Editing a nanobody against the sulfur carrier protein CysO

The target is CysO, a small bacterial sulfur carrier protein. The site in question joins a patch on its helices to a neighbouring loop and to the strand that runs into its C-terminal tail.

Target sequence: MAKILIPTPLRHFVNGQDAVEIAGATVGECLEKLTTDFGDLRKNLFNDEGKLRSFVNVYLNDEDIRYLDKTATAAGDRDTISIVPSIAGGR

The binder is a nanobody of 122 residues, starting from this sequence: QVQLQESGGGSVQPGGSLTLSCAASGYIDDLVSMGWFRQAPGKENEGVAAILISSGRTTYADSVKGRFTISRDNAKDTVYLRMNSLKPEDTAIYYCASLGWDDSTGTFVVYWGQGTQVTVSS

Predicted structure:
């Protein structure tokens, strides 16, 4: 399972956890399953088109997935996915 | 409610420097990040730089890396954008923006300043 790090303001949507373990083949699948398991979280991560919101930045092992395969980036058992809400910076 | 007030815009020649300031006031305890966007006439809004309030971690658009620096005064709830080596393509209205958490709706909210003009021309 990949470990998804939850930013502080969103932790109450996931029972106060700072991290949630999710099984998925890609970052996108992990985030879809996370928001299915914790439905109230979804509106803070995804827009109405099912794409990540512009202020939601996602890292796989400290690399911004925009430099990888975006949500199709492979994720596995030793990977850490970080969700970092921030006003638009660069990439 | 958060209010953002920019200052420091103006006109400079290519190669010149400017520093923008953005002061945040109101209910600022739940701010997560602050940053700068810009919009040139006829172009889309572009994120320029951002800083995370808790950690101080910064991010930059590729077009400004090495030339612009975002910083924050921890005591004054103010962020700065130091812009060096300015080019004509940096000409835009620069907007301060902040991302805050709104407990009452359980969502993030983006707050915007009024904008300050930066003009780079010979």
């Amino acid at each position: 399972m990949a470990k998804i790090l939850i930013p502080t303001p969103l932790r109450h949507f996931v029972n106060g956890q700072d991290a949630v373990e999710i099984a998925g083949a890609t970052v996108g699948e992990c985030l879809e399953k996370l928001t299915t398991d914790f439905g109230d979280l979804r509106k803070n991560l995804f827009n109405d088109e099912g794409k990540l919101r512009s202020f939601v930045n996602v890292y796989l092992n400290d690399e911004d997935i925009r430099y990888l395969d975006k949500t199709a980036t492979a994720a596995g058992d030793r990977d850490t996915i970080s969700i970092v809400p921030s006003i638009a910076g660069g990439r | 409610q958060v209010q953002l007030q920019e200052s420091g815009g103006g006109s400079v020649q290519p190669g010149g420097s400017l520093t923008l300031s953005c002061a945040a006031s109101g209910y600022i305890d739940d701010l997560v990040s602050m940053g700068w966007f810009r919009q040139a006439p006829g172009k889309e809004n572009e994120g320029v730089a951002a800083i995370l309030i808790s950690s101080g971690r910064t991010t930059y658009a590729d077009s400004v890396k090495g030339r612009f620096t975002i910083s924050r005064d921890n005591a004054k709830d103010t962020v700065y954008l130091r812009m060096n080596s300015l080019k004509p393509e940096d000409t835009a209205i620069y907007y301060c923006a902040s991302l805050g958490w709104d407990d009452s709706t359980g969502t993030f909210v983006v707050y915007w300043g009024q904008g300050t003009q930066v003009t780079v021309s010979s």

Numbering runs sequentially along each chain, not by an antibody scheme. Every structure here, and every gain, loss or tie, is a computed estimate and not a measurement.

In the starting model, the binder's CDR3 loop covers target P9, L10, H12, F13, K43 and N44 on the helices, along with target F55 and P85. Binder S33, F37, A50, A97, L99 and V110 gather around target I87 in the tail. Each step edits the running best, initially the starting design, and is judged against it.

Problem 1. Will G35→N with T107→V let the modelled binder engage the target more strongly?

Solution. No, far less strongly, by prediction. Binder G35 in CDR1 only grazes target I87, while binder T107 in CDR3 rests against target K43. The variant has no reliable pose, and this step cannot divide the blame between its edits.

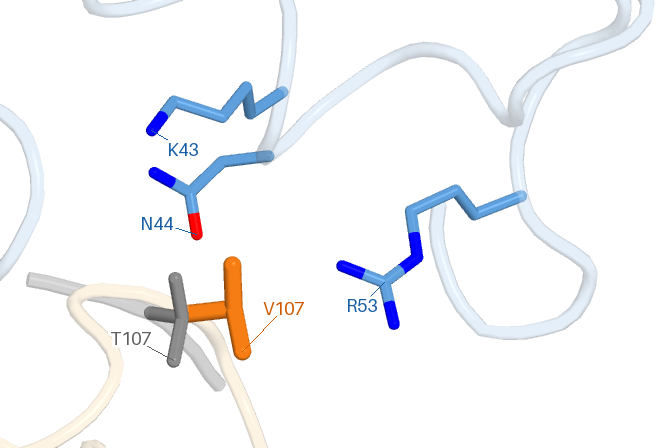
T107→V near target K43, N44 and R53, with the old side chain gray, the new one orange and target residues blue. Dashes in these pictures mark polar contacts in a single prediction; some don't hold up in repeat predictions, and the text doesn't count them.

Problem 2. Can you tell whether S33→P damages the predicted interface?

Solution. Yes, predicted binding suffers badly. Binder S33 in CDR1 lies against target S86 and hydrogen bonds to the backbone of target I87. Proline has neither a hydroxyl nor a backbone NH and restricts the chain, which may be why no convincing complex forms.

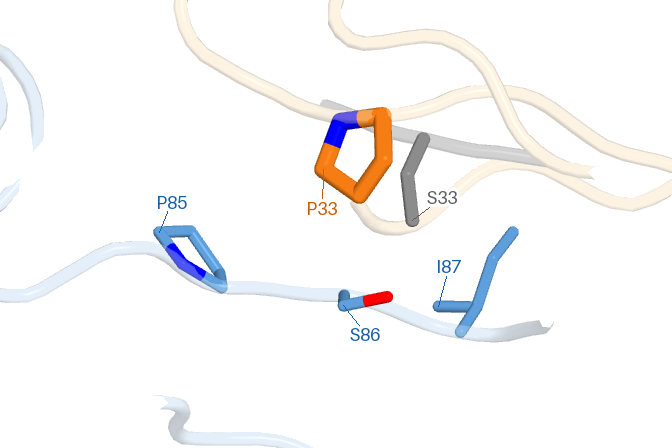
S33→P beside target P85, S86 and I87.

Problem 3. True or false: the variant with A97→G and F108→R is predicted to bind less tightly than the running best.

Solution. True, far less tightly in the prediction. Binder A97 touches target I87, and binder F108 lies on target P9, L10, N44, F55 and P85. A charge plausibly suits this mostly nonpolar patch poorly, but with two edits and no dependable pose, neither can be singled out.

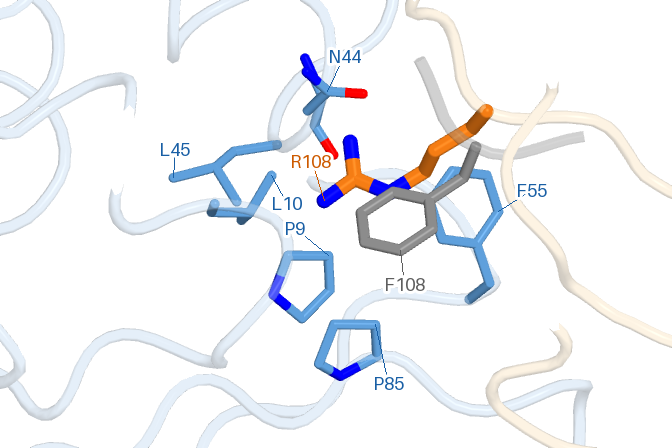
F108→R, overlaid on the earlier pose, among target P9, L10, N44, F55 and P85.

Problem 4. Does F108→G make this a better binder in the model?

Solution. No, a much worse one, which the model cannot place with confidence. Binder F108 spans the helical patch and target F55 and P85. Glycine could still offer the backbone hydrogen bond to target N44, so the likely cost is the missing ring, perhaps with a floppier loop.

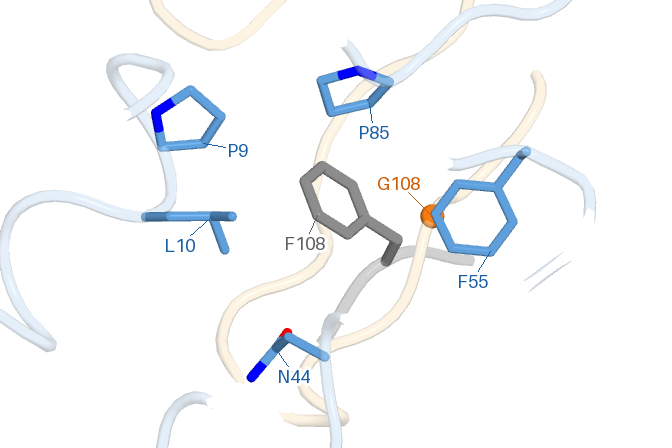
F108→G among target P9, L10, N44, F55 and P85.

Problem 5. Predict the direction in which L99→F with F108→E shifts affinity.

Solution. Downward; predicted affinity drops steeply, and no trustworthy pose remains. Binder L99 in CDR3 contacts target F55, P85, S86 and I87, sharing the first two with binder F108. Either added bulk at 99 or a charge at 108 could spoil this packing.

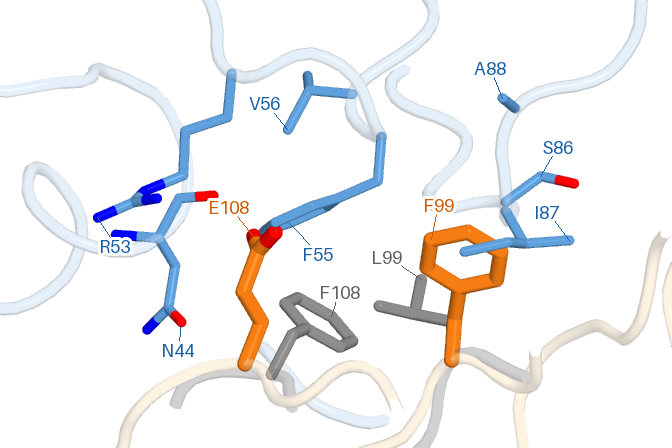
L99→F and F108→E, overlaid on the earlier pose, near target N44, F55, S86 and I87.

Problem 6. Will A97→H let the modelled binder engage the target more strongly?

Solution. No, the expected engagement is far weaker. Binder A97, at the base of CDR3, meets target I87 with just a methyl group. A polar ring probably crowds that space, though the variant's placement is too uncertain to show it.

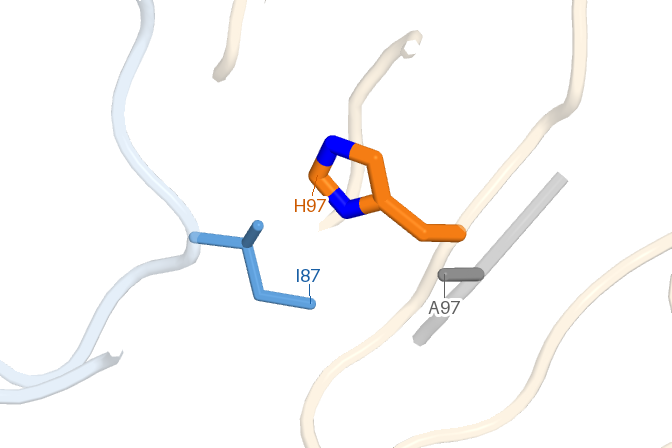
A97→H beside target I87.

Problem 7. Can you say whether L99→N damages the computed interface?

Solution. Yes, computed binding suffers severely, with no credible pose. Asparagine is close to leucine in size but polar, which suggests that target F55 and P85 need a hydrophobic partner here.

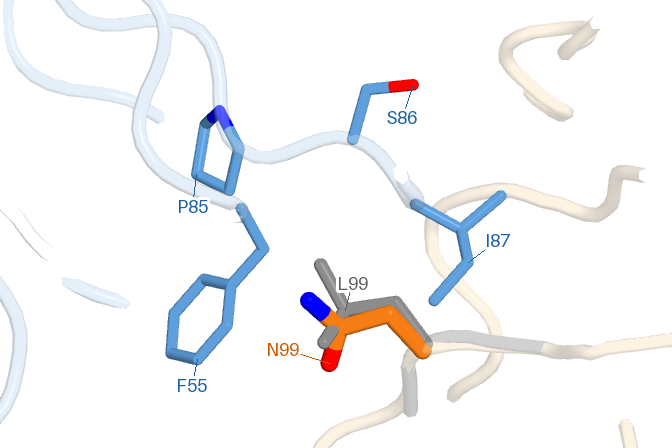
L99→N, overlaid on the earlier pose, near target F55, P85, S86 and I87.

Problem 8. True or false: with L99→F alone, the binder is expected to hold the target less tightly.

Solution. True, predicted binding is much weaker and the pose is unresolved. Phenylalanine is hydrophobic, but larger and flatter than leucine, so the space by target F55 and P85 seems to select for shape too. This edit alone is enough to produce a loss like that of step 5.

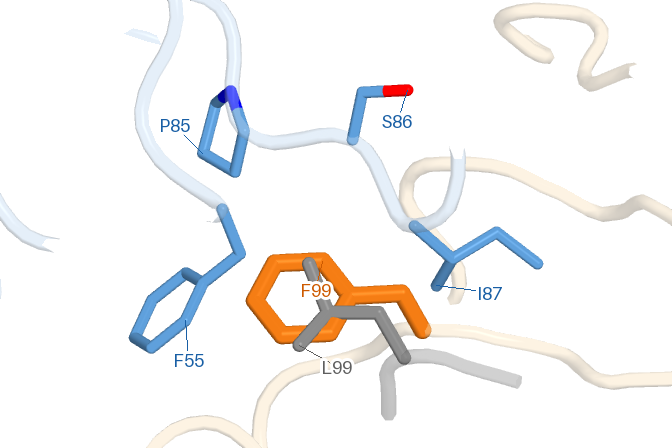
L99→F near target F55, P85, S86 and I87.

Problem 9. Does S33→V make this a better binder, by prediction?

Solution. No, a far worse one, with no reliable modelled complex. Valine adds branching and cannot hydrogen bond through its side chain. Together with the proline result, this suggests that target S86 and the backbone of I87 favor a small polar neighbour.

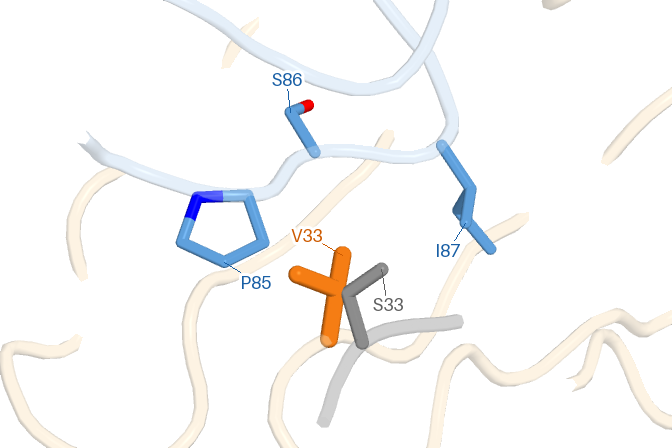
S33→V beside target P85, S86 and I87.

Problem 10. Predict which way W101→N shifts affinity for the target.

Solution. Downward; computed affinity falls sharply. Binder W101 in CDR3 covers target P9, L10, H12, F13 and N44. The variant cannot be confidently placed, probably because a short amide cannot replace a broad ring on this helical surface.

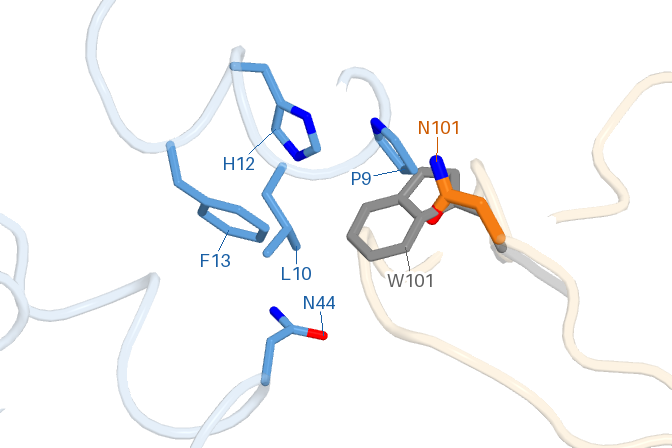
W101→N near target P9, L10, H12, F13 and N44.

Problem 11. Will F108→Y let the modelled binder engage the target more strongly?

Solution. No, about as strongly, by prediction. Tyrosine keeps the contacts with target L10, F55 and P85 and the backbone hydrogen bond to target N44. It no longer packs against target P9 or N44, and binder A97, L99 and V110 lose their packing against target I87. The retained ring may account for the tolerance, though the contacts do not explain why these losses cost so little. The starting design remains the running best.

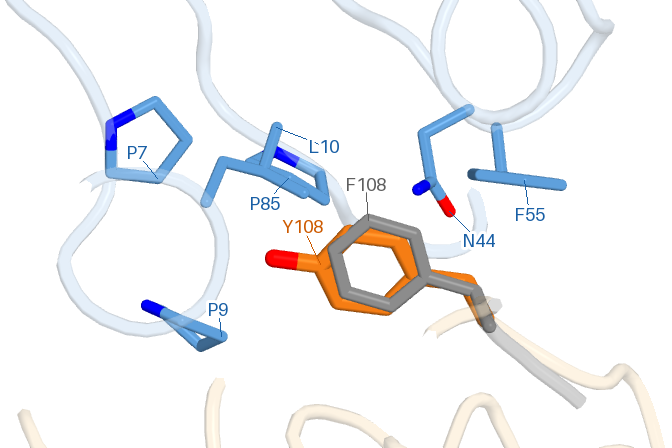
F108→Y among target P9, L10, N44, F55 and P85.

Problem 12. Can you tell whether A97→Y harms the predicted interface?

Solution. Yes, predicted binding suffers greatly, and no dependable pose emerges. As with histidine, a ring at binder position 97 probably takes up room that target I87 needs.

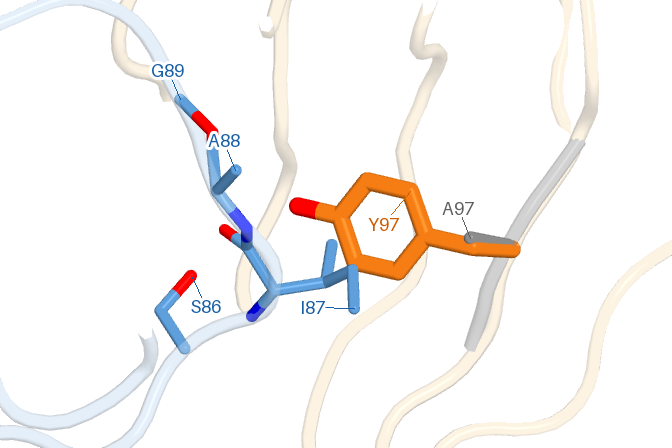
A97→Y, overlaid on the earlier pose, near target S86, I87, A88 and G89.

Problem 13. True or false: the variant with W101→F and T107→S is predicted to bind less tightly than the running best.

Solution. False; it is predicted to bind more tightly. Binder F101 still covers target P9, L10, H12 and F13 but lets go of N44, while binder S107 only brushes target K43 and N44. Elsewhere, binder S33 gains packing against target I87, binder L99 loses it, and binder V110 reaches target F55. The smaller side chains may let CDR3 settle better, but neither edit can be credited alone. Both carry forward in the new running best.

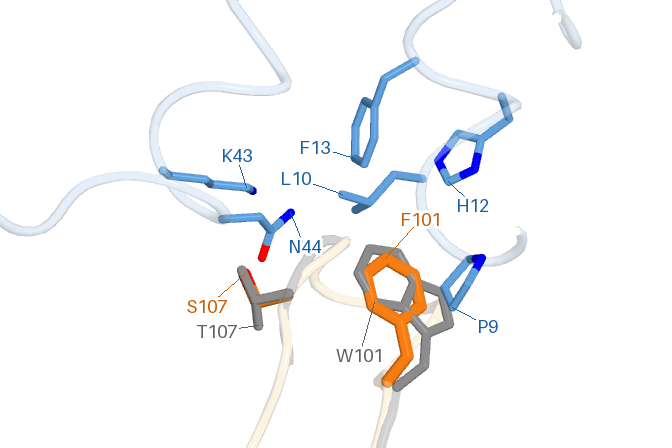
W101→F and T107→S near target P9, L10, H12, F13, K43 and N44.

Problem 14. Does G106→D make this a better binder in the model?

Solution. Yes, predicted binding improves. Binder G106 in CDR3 offers only a backbone hydrogen bond to target N44. Aspartate keeps it, lies against target H12 and F13, and adds a hydrogen bond to H12. A carboxylate is a good acceptor for a histidine NH, which probably contributes to the gain. D106 joins F101 and S107 in the running best.

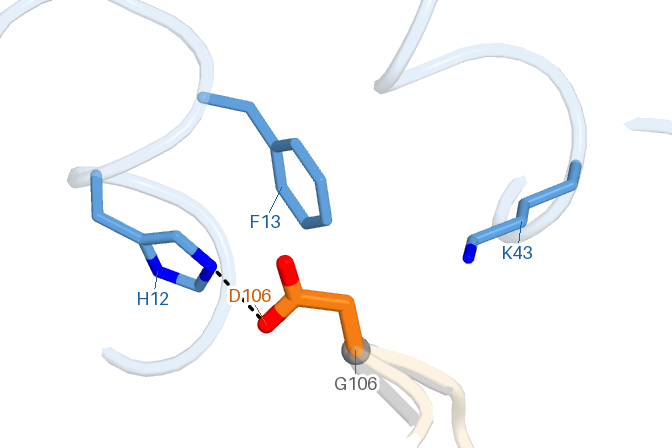
G106→D near target H12, F13 and K43.

Problem 15. Predict the direction in which S33→F with F101→T shifts affinity.

Solution. Downward; expected affinity drops a long way, with no convincing pose. In the running best, binder S33 hydrogen bonds to both target S86 and the backbone of target I87, and binder F101 covers the helical patch. One edit removes the hydroxyl and the other the ring, so either could be responsible.

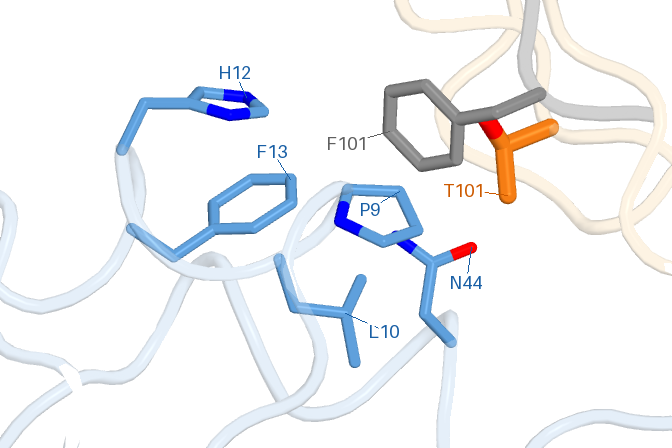
F101→T, overlaid on the earlier pose, near target P9, L10, H12, F13 and N44.

Problem 16. Will G35→T let the modelled binder engage the target more strongly?

Solution. No, far less strongly in the prediction. Where glycine hardly reaches target I87, threonine presses against it and hydrogen bonds to its backbone. However, binder S33 loses its hydrogen bonds to target S86 and I87, as well as its packing against I87. The new contacts appear to displace more valuable ones.

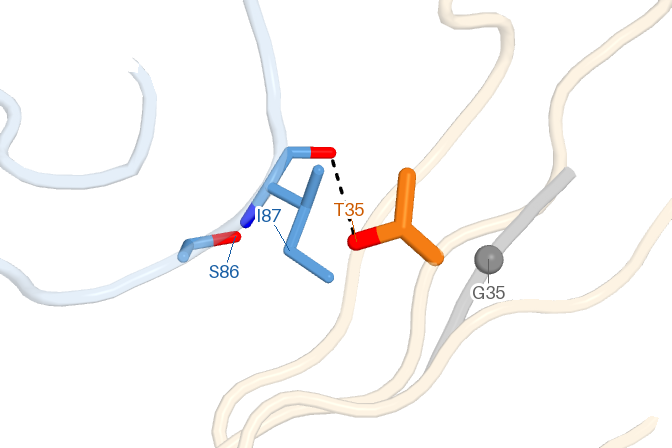
G35→T beside target S86 and I87.

Problem 17. Can you say whether L52→I with F101→L damages the computed interface?

Solution. Yes, computed binding suffers heavily, and the binder sits differently. Binder position 52 in CDR2 moves from target S86 to target F13 and D40, while binder position 101 leaves the helical patch for target R53 and F55. Binder A50 loses target I87, and binder F108 loses target P9. Both edits keep hydrophobic side chains, so shape may be at fault, but their effects cannot be separated.

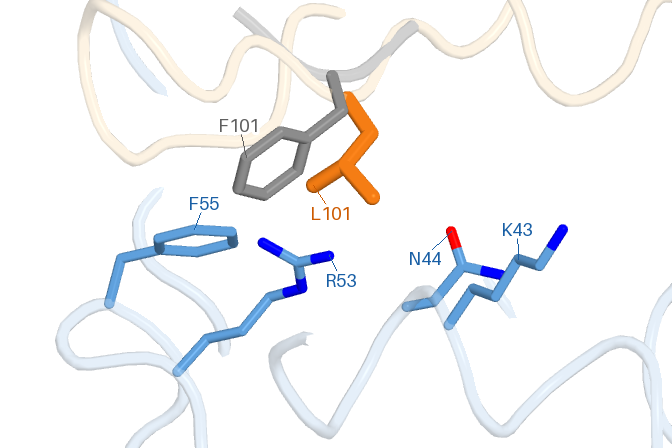
F101→L, with the earlier binder overlaid on the variant's pose, near target K43, N44, R53 and F55.

Problem 18. True or false: the variant with S98→R and F108→M is expected to bind less tightly than the running best.

Solution. True, far less tightly by prediction, and without a reliable pose. Binder S98 in CDR3 only skims target I87, and arginine brings bulk and charge there. Methionine at binder position 108 is nonpolar but offers no ring to target F55 and P85. Either edit could account for the loss.

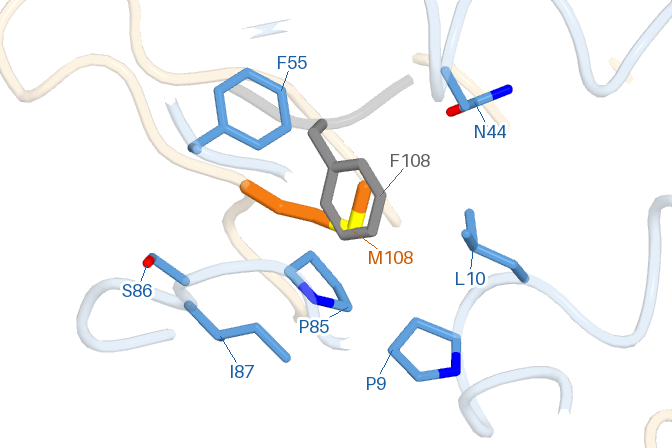
F108→M among target P9, L10, N44, F55 and P85.

Problem 19. Does G35→N with T59→S make this a better binder in the model?

Solution. No, it is predicted to be much worse. Binder position 59 in CDR2 touches target G90 with either side chain. Binder N35 now lies against target I87, while binder S33 loses both hydrogen bonds and its packing against target S86. The resemblance to step 16 points toward crowding at position 35, though this pair does not isolate it.

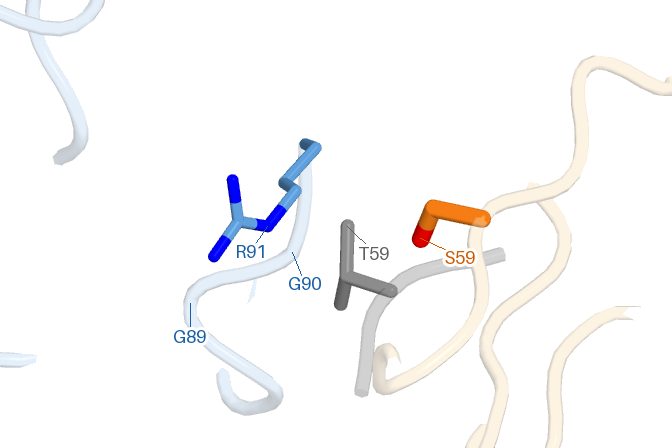
T59→S near target G89, G90 and R91.

The overall best is the design from step 14, carrying W101→F, G106→D and T107→S. It is predicted to bind far better than the starting design, with moderate confidence in its modelled interface.

Final sequence: QVQLQESGGGSVQPGGSLTLSCAASGYIDDLVSMGWFRQAPGKENEGVAAILISSGRTTYADSVKGRFTISRDNAKDTVYLRMNSLKPEDTAIYYCASLGFDDSTDSFVVYWGQGTQVTVSS

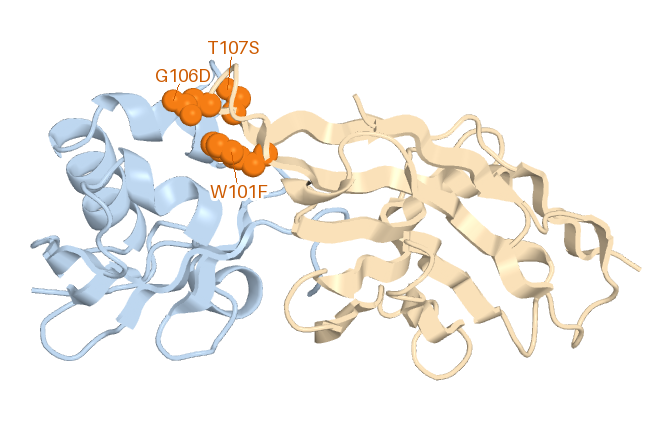
The whole final complex, with the target pale blue, the binder pale orange and the side chains that differ from the start as orange spheres.

On the target's helices and the surface beside them, the predictions favor aromatic rings from CDR3. Binder position 101 does best with phenylalanine, tested together with serine at 107, over target P9, L10, H12 and F13. Binder position 108 takes phenylalanine or tyrosine against target L10, F55 and P85, and position 99 prefers leucine to either asparagine or phenylalanine. Aspartate at binder position 106 adds a hydrogen bond to target H12, while backbone hydrogen bonds tie binder positions 105, 106 and 108 to target K43 and N44.

At the tail, the predictions favor leaving room for target I87 among binder F37, A50 and V110, with glycine at binder position 35, alanine at 97, and serine at 33 to hydrogen bond with target S86 and I87. They disfavor added bulk at binder positions 35 and 97, nonpolar replacements at 33, and loss of the ring at 101 or 108.